Biochemist: The target is a tetratricopeptide repeat-containing protein from Lachnospiraceae: MNIDIPEMLIRAQELQKGGDYTYSRKLYKEFFECNDTHPLRFKALFEVADNYYHAKNYKSAKHGYEDFLEYCSVQEDVTEQESGWIDAYTKLANSRLKMIEQIVDKGKK

The starting nanobody, numbered sequentially, is: QVQLQESGGGLVQAGGSLRLSCAASGSVSGIRAMGWYRQAPGKQRELVAAISWIRRIEYANSVKGRFTISRDNAANTVYLQMNSLKPEDTAVYYCNVVHREPGGDDEDYWGQGTQVTVSS

Backbone model:
């Protein structure tokens, strides 16, 4: 089944590109909370964390990526399309977590 | 700041049911989890049920299968349906909200407490 991209997520993405990470993540968070079966809920949840990352709020970003990974680990009966989103964003989340670890370690030195 | 409005509770016979609700207002965008703890006289406060913003649900073993937590995200309200109540469920039930400001740590907010009394 094809998925139209909701206006709310288009707006959230535009805000992120424009550097308004606070309002962007609020829209992604709202979408995730109100759309518990939508295929793009995986993107929305990931982008909450990624907005914190781009804002250099690494503590909140780390928590967000960990929430994303936990959410994905307990999903059942996902579609093939959803599985693709999960795979792609899981790789990104793990990469971001490694980058955050390096940033934190460097700041200690 | 988060403000909590609790309702429900009361006196019920063993085997009966009650439904608790807790509505959050104020800085609701930072809410990470909502739920209930309970405290009986002479005992420590214990988790009863919680539901996170990513819909992860946790129950105390003593209530599994009898209690159900649910959340209305649009109303920022959480519900605890308590079925098959037992005298040992008698306690003050406290709504709990876990809140985090960006860049901050988790912070707990507590309701005033609602008495639940289950008689034989």
């Amino acid at each position: 089944m094809n998925i139209d991209i909701p206006e709310m997520l288009i707006r959230a993405q535009e805000l992120q590109k424009g550097g308004d990470y606070t309002y962007s993540r609020k829209l992604y968070k709202e979408f995730f909370e109100c759309n518990d079966t939508h295929p793009l809920r995986f993107k929305a949840l990931f982008e909450v964390a990624d907005n914190y990352y781009h804002a250099k709020n690494y503590k909140s970003a780390k928590h967000g990526y960990e929430d994303f990974l936990e959410y994905c680990s307990v999903q059942e009966d996902v579609t093939e399309q959803e599985s693709g989103w999960i795979d792609a964003y899981t790789k990104l989340a793990n990469s971001r977590l490694k980058m955050i670890e390096q940033i934190v370690d460097k700041g200690k030195k | 700041q988060v403000q909590l409005q609790e309702s429900g509770g009361g006196l019920v016979q063993a085997g009966g049911s009650l439904r608790l609700s807790c509505a959050a207002s104020g800085s609701v965008s930072g809410i990470r989890a909502m739920g209930w703890y309970r405290q009986a006289p002479g005992k420590q406060r214990e988790l009863v049920a919680a539901i996170s913003w990513i819909r992860r649900i946790e129950y105390a073993n003593s209530v599994k299968g009898r209690f159900t937590i649910s959340r209305d995200n649009a109303a920022n309200t959480v519900y605890l349906q308590m079925n098959s109540l037992k005298p040992e469920d008698t306690a003050v039930y406290y709504c709990n909200v876990v809140h985090r400001e960006p860049g901050g740590d988790d912070e707990d907010y507590w309701g005033q407490g609602t008495q639940v009394t289950v008689s034989s």

Structural biologist: All structures and binding changes here come from computational predictions of each variant's interface, not from measurements.

Biochemist: What does Arg55Gly do in the nanobody's CDR2?

Structural biologist: It is predicted to bind worse. Arg55 hydrogen-bonds to the backbone of target Phe32 and Glu33 and rests against Phe32 and Asp36. The variant cannot be placed reliably, perhaps because glycine has no side chain to hold that spot.

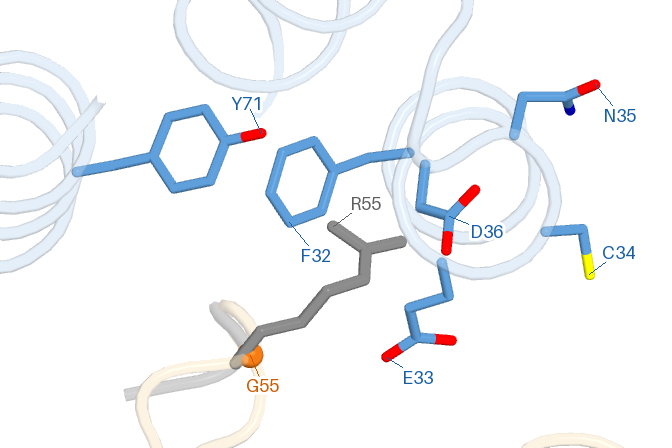
Arg55Gly near target Phe32, Glu33 and Asp36, with the old side chain gray, the new one orange and target residues blue. Throughout, dashed lines are the polar contacts of just the one model drawn; the discussion ignores those that don't recur across predictions.

Biochemist: And Ile31Asp, in CDR1?

Structural biologist: The substitution is predicted to be deleterious. Ile31 only grazes target Lys29, and the variant's position is uncertain, so the contacts don't explain the loss.

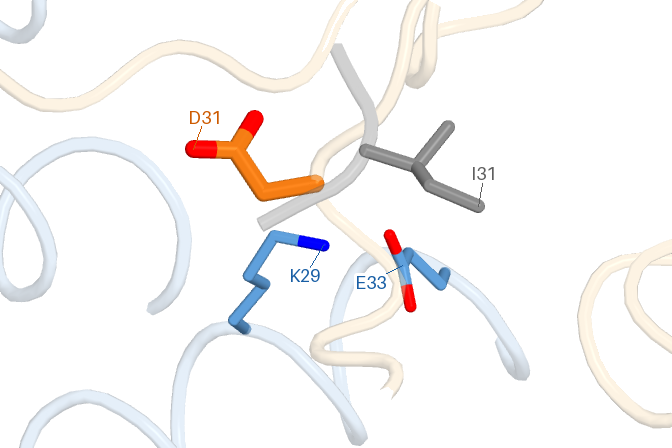
Ile31Asp laid onto the earlier design's pose, near target Lys29 and Glu33.

Biochemist: What about Arg32Gln + Pro102Asp?

Structural biologist: The modelled interface improves, making this the baseline. In CDR3, Asp102 keeps proline's packing against target Tyr52, and adds a hydrogen bond to it and a salt bridge to target Arg25. That apparently outweighs two losses: CDR1 residue 32's salt bridge to target Asp67, and binder Arg100's hydrogen bond to target His63. The substitutions arrive together, so their shares are unclear.

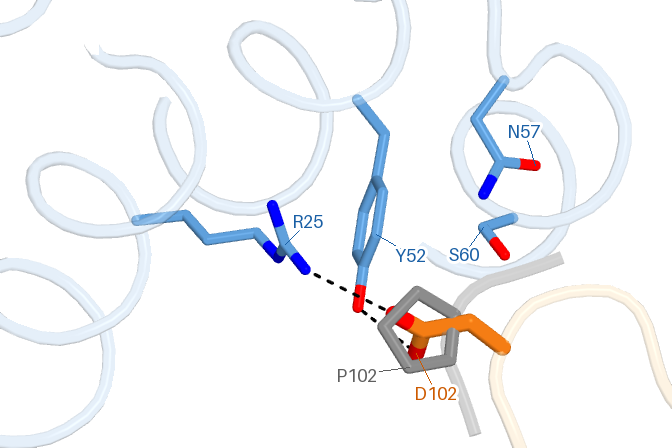
Pro102Asp near target Arg25 and Tyr52.

Biochemist: How does Ile54Val + Arg100Leu compare with that?

Structural biologist: It is predicted to bind far worse. In CDR2, Ile54 sits among target Phe32, Leu45, Asp67 and Tyr71, while CDR3's Arg100 lies against target His63. Both side chains get shorter, and no dependable pose emerges to show which matters more.

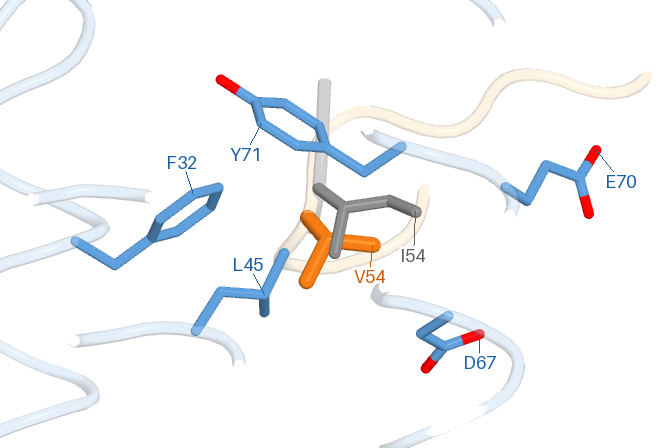
Ile54Val near target Phe32, Leu45, Asp67 and Tyr71.

Biochemist: And Ile54Leu + Asp102Val?

Structural biologist: The modelled interface deteriorates. Leu54 keeps most of isoleucine's contacts but misses target Tyr71. Val102 still touches target Tyr52, but can neither hydrogen-bond to it nor pair with Arg25. Either change could be responsible.

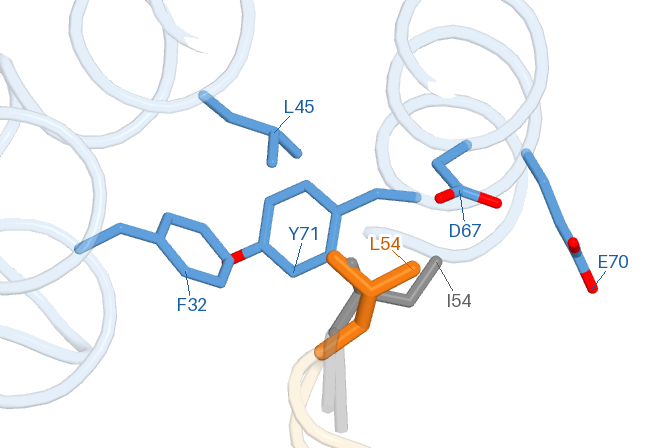
Ile54Leu near target Phe32, Leu45 and Tyr71.

Biochemist: What happens with Ile54Asn + Asp105Ser?

Structural biologist: The pair is predicted to be very damaging. Asparagine brings a polar amide to a largely hydrophobic patch, and serine removes the charge behind CDR3's salt bridge to target Lys59. Both are plausible causes, but the variant's placement is too uncertain to say more.

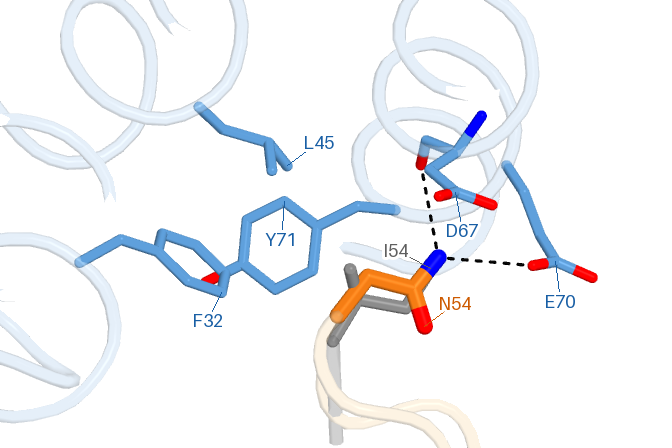
Ile54Asn near target Phe32, Leu45 and Tyr71.

Biochemist: How about Ile54Ala + Arg56Trp?

Structural biologist: Predicted binding is much worse, again without a trustworthy pose. Alanine probably leaves the hydrophobic patch underfilled, while tryptophan replaces CDR2's salt bridge to target Glu70 with a bulky ring. Their effects can't be separated.

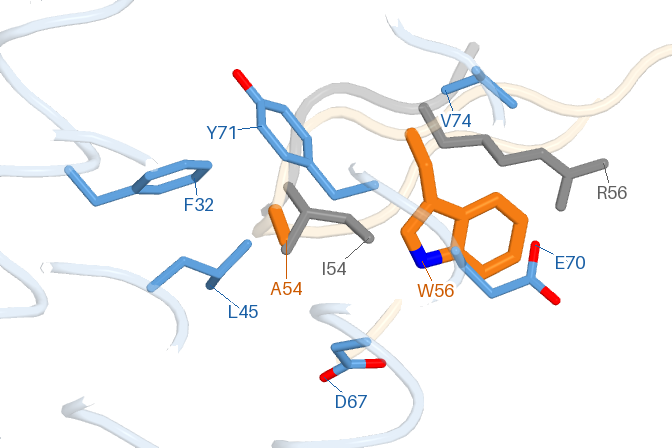
Ile54Ala + Arg56Trp near target Phe32, Leu45, Glu70 and Val74.

Biochemist: What does Arg55Lys do?

Structural biologist: It is predicted to bind better and becomes the baseline. Lysine keeps the hydrogen bond to target Phe32's backbone and lies along Phe32 and Glu33. It gives up the bond to Glu33's backbone, but forms a salt bridge with target Asp36, which arginine only leaned against. Its compact charged tip seems to suit that carboxylate.

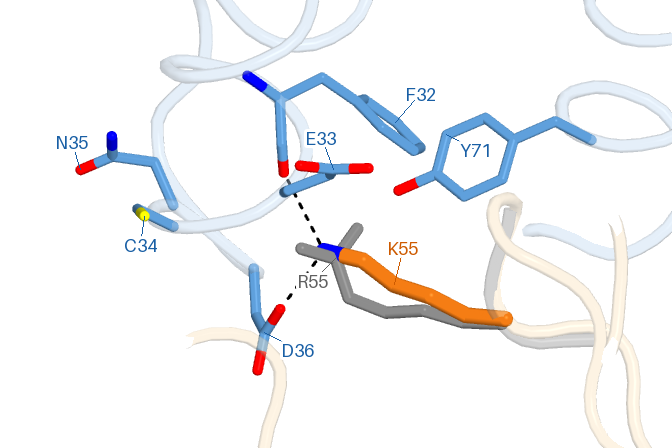
Arg55Lys near target Phe32, Glu33 and Asp36.

Biochemist: And Ile31Val + Arg100Ser?

Structural biologist: The modelled interface deteriorates sharply. Val31 brushes target Lys29 much as isoleucine does, but Ser100 no longer holds target His63. CDR2 also loses contacts, including Trp53's hydrogen bond to target Asp67, although binder Ser29 gains a backbone bond to target Lys29. Position 100 is the likelier cause, though it isn't isolated here.

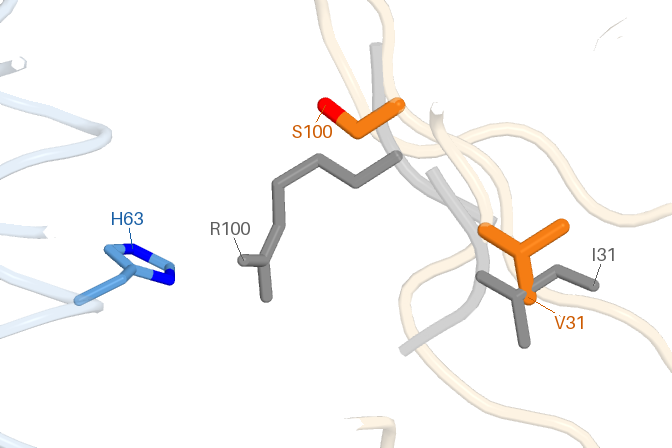
Ile31Val + Arg100Ser, with target His63 drawn.

Biochemist: What about Arg100Tyr + Asp105Gly?

Structural biologist: These are predicted to be strongly deleterious. Tyr100 both touches and hydrogen-bonds to target His63, but Gly105 loses the salt bridge to target Lys59. Binder Lys55 and Asp102 also stop packing against target Phe32 and Tyr52, respectively. The new hydrogen bond apparently cannot compensate.

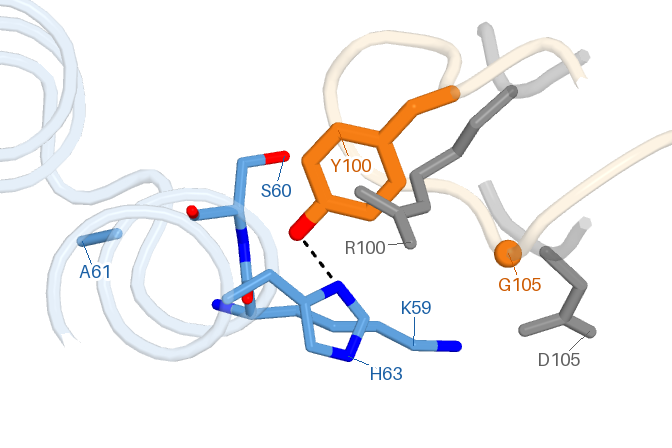
Arg100Tyr + Asp105Gly near target Lys59 and His63.

Biochemist: How does Trp53Phe fare in CDR2?

Structural biologist: It is predicted to bind worse. Phenylalanine still nestles against target Lys29, Phe32, Glu33 and Leu45, but lacks the indole NH that bonds to Asp67. Binder Lys55 and Asp102 lose hydrogen bonds too, despite new backbone bonds from CDR1 to target Lys29. An aromatic ring alone seems insufficient.

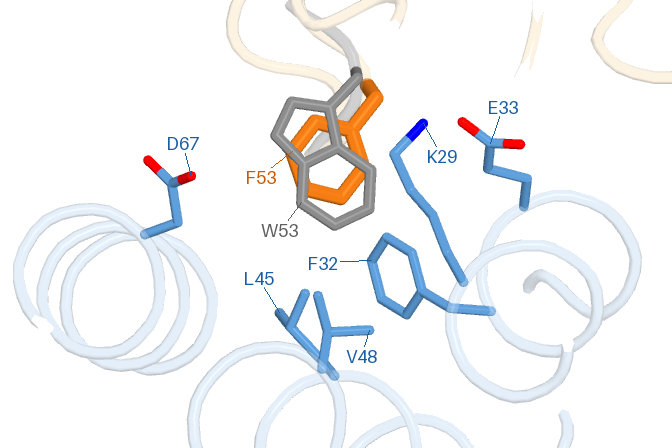
Trp53Phe near target Lys29, Phe32, Leu45 and Asp67.

Biochemist: And Gly103Leu + Gly104Asn, in CDR3?

Structural biologist: The pair is predicted to be damaging. Leu103 touches target Asn57, but Gly103's backbone hydrogen bond to target Ser60 disappears. Asn104 finds no lasting partner where glycine skimmed target Lys59, and binder Trp53's bond to target Asp67 goes too. The glycines may permit a loop shape that larger residues resist.

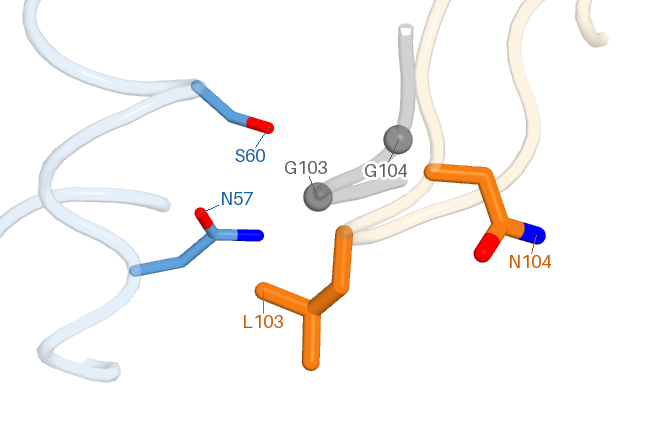
Gly103Leu + Gly104Asn near target Asn57 and Ser60.

Biochemist: What about Trp53Met?

Structural biologist: The modelled interface deteriorates greatly. Methionine retains target Lys29 and Leu45 but loses Phe32, Glu33 and the Asp67 hydrogen bond, and binder Ile54 also slips off target Phe32. Extra CDR1 contacts don't rescue it. Set beside phenylalanine, this suggests that both tryptophan's broad ring and its NH count.

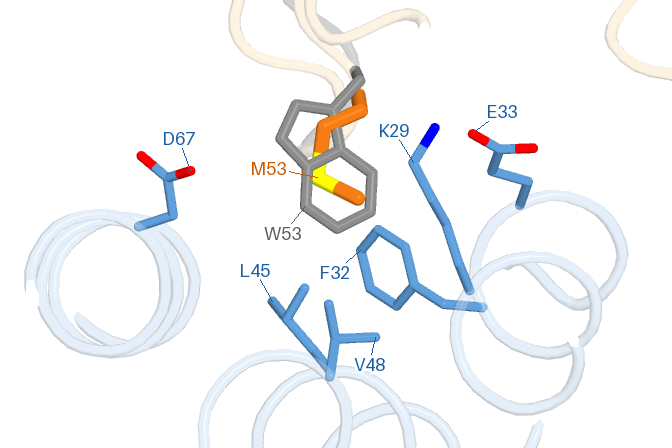
Trp53Met near target Lys29, Phe32, Leu45 and Asp67.

Biochemist: What does Asp102Ala do?

Structural biologist: It is predicted to be deleterious. Alanine loses the salt bridge to target Arg25 and all contact with Tyr52, and merely brushes Asn57 and Ser60. Since this substitution stands alone, it supports a real contribution from aspartate in the predictions.

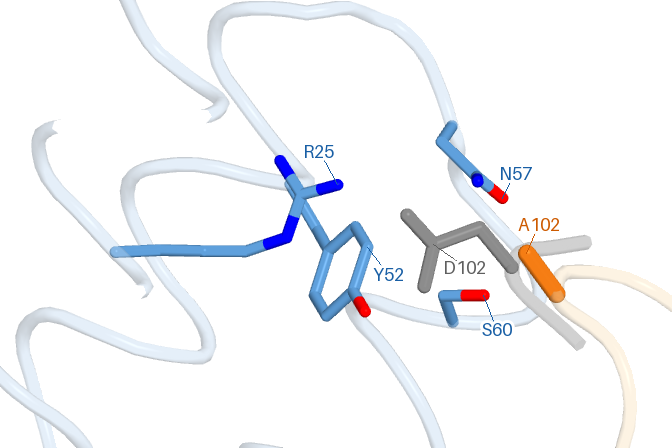
Asp102Ala near target Arg25, Tyr52, Asn57 and Ser60.

Biochemist: And Ile54Leu + Lys55Arg?

Structural biologist: This variant is predicted to bind worse. Leu54 touches target Leu45 but loses the baseline's contacts with Glu70 and Tyr71. Arg55 regains the bond to target Glu33's backbone but forfeits the Asp36 salt bridge, and binder Trp53 loses its bond to target Asp67. Undoing the lysine gain could suffice, so leucine's role stays uncertain.

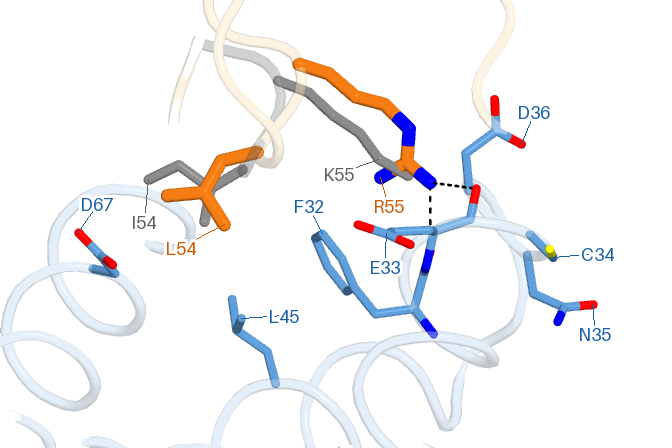
Ile54Leu + Lys55Arg near target Phe32, Asp36, Leu45 and Asp67.

Biochemist: How about Arg56Ile + Glu58Lys?

Structural biologist: They are predicted to be advantageous, and both join the baseline. Ile56 trades the salt bridge to target Glu70 for packing against Glu70 and Val74, while binder Ile54 lets go of Glu70. CDR2 residue 58 has no persistent target contact before or after. Nonpolar packing may be worth more than the ion pair, but Lys58 could also help by adding positive charge near an acidic surface.

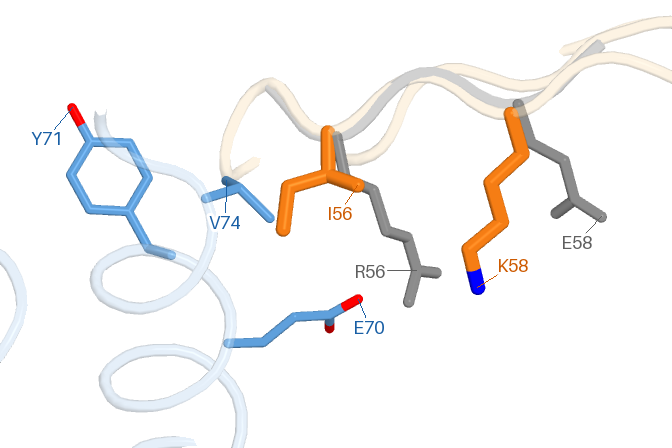
Arg56Ile + Glu58Lys near target Glu70, Tyr71 and Val74.

Biochemist: What does Arg100Lys do?

Structural biologist: It is predicted to bind far worse. Lysine hydrogen-bonds to target His63 instead of packing against it, and binder Ile54, Ile56 and Asp102 lose their packing with target Leu45, Val74 and Tyr52, respectively. Charge alone is apparently insufficient; arginine's long reach and flat guanidinium may help seat the whole interface.

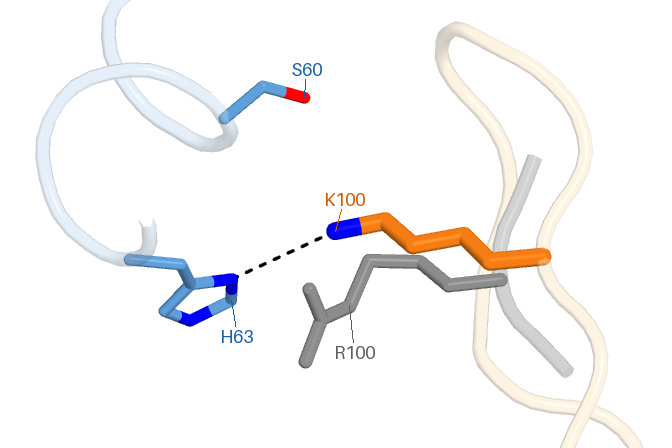
Arg100Lys near target Ser60 and His63.

Biochemist: Which design comes out best overall?

Structural biologist: The one carrying Arg32Gln + Arg55Lys + Arg56Ile + Glu58Lys + Pro102Asp, which is confidently modelled and predicted to bind far better than the start: QVQLQESGGGLVQAGGSLRLSCAASGSVSGIQAMGWYRQAPGKQRELVAAISWIKIIKYANSVKGRFTISRDNAANTVYLQMNSLKPEDTAVYYCNVVHREDGGDDEDYWGQGTQVTVSS

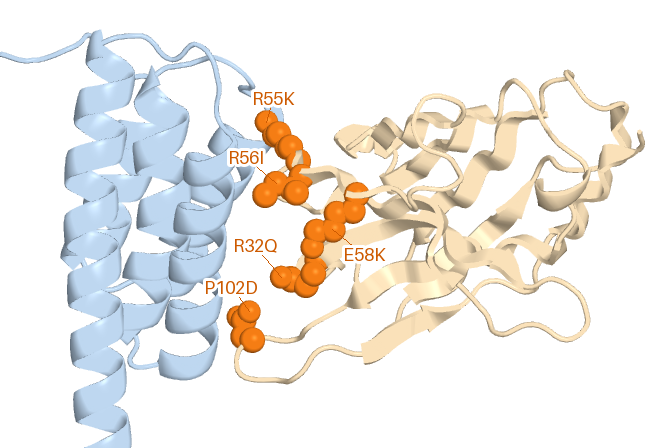
The final complex, with the target pale blue, the binder pale orange and side chains that differ from the start as orange spheres.

Biochemist: So what does this target want from a binder?

Structural biologist: The predictions favor a hydrophobic CDR2 against the target's helices around Phe32 and Leu45. That means tryptophan at binder position 53, also hydrogen-bonding to target Asp67, and probably isoleucine at 54, though that position never changes alone. Beside them, Lys55 pairs with target Asp36, and Ile56, accompanied by Lys58, covers target Glu70 and Val74.

In CDR3, they favor Arg100 against target His63 and Asp102 engaging target Arg25 and Tyr52. With less certainty, they favor glycines at 103 and 104 near target Ser60, and Asp105 facing target Lys59.

They argue against shrinking binder residue 53, putting aspartate at 31, or removing the charge at 55 or 102. Nor are arginine and lysine interchangeable: predicted binding is better with lysine at 55 and arginine at 100.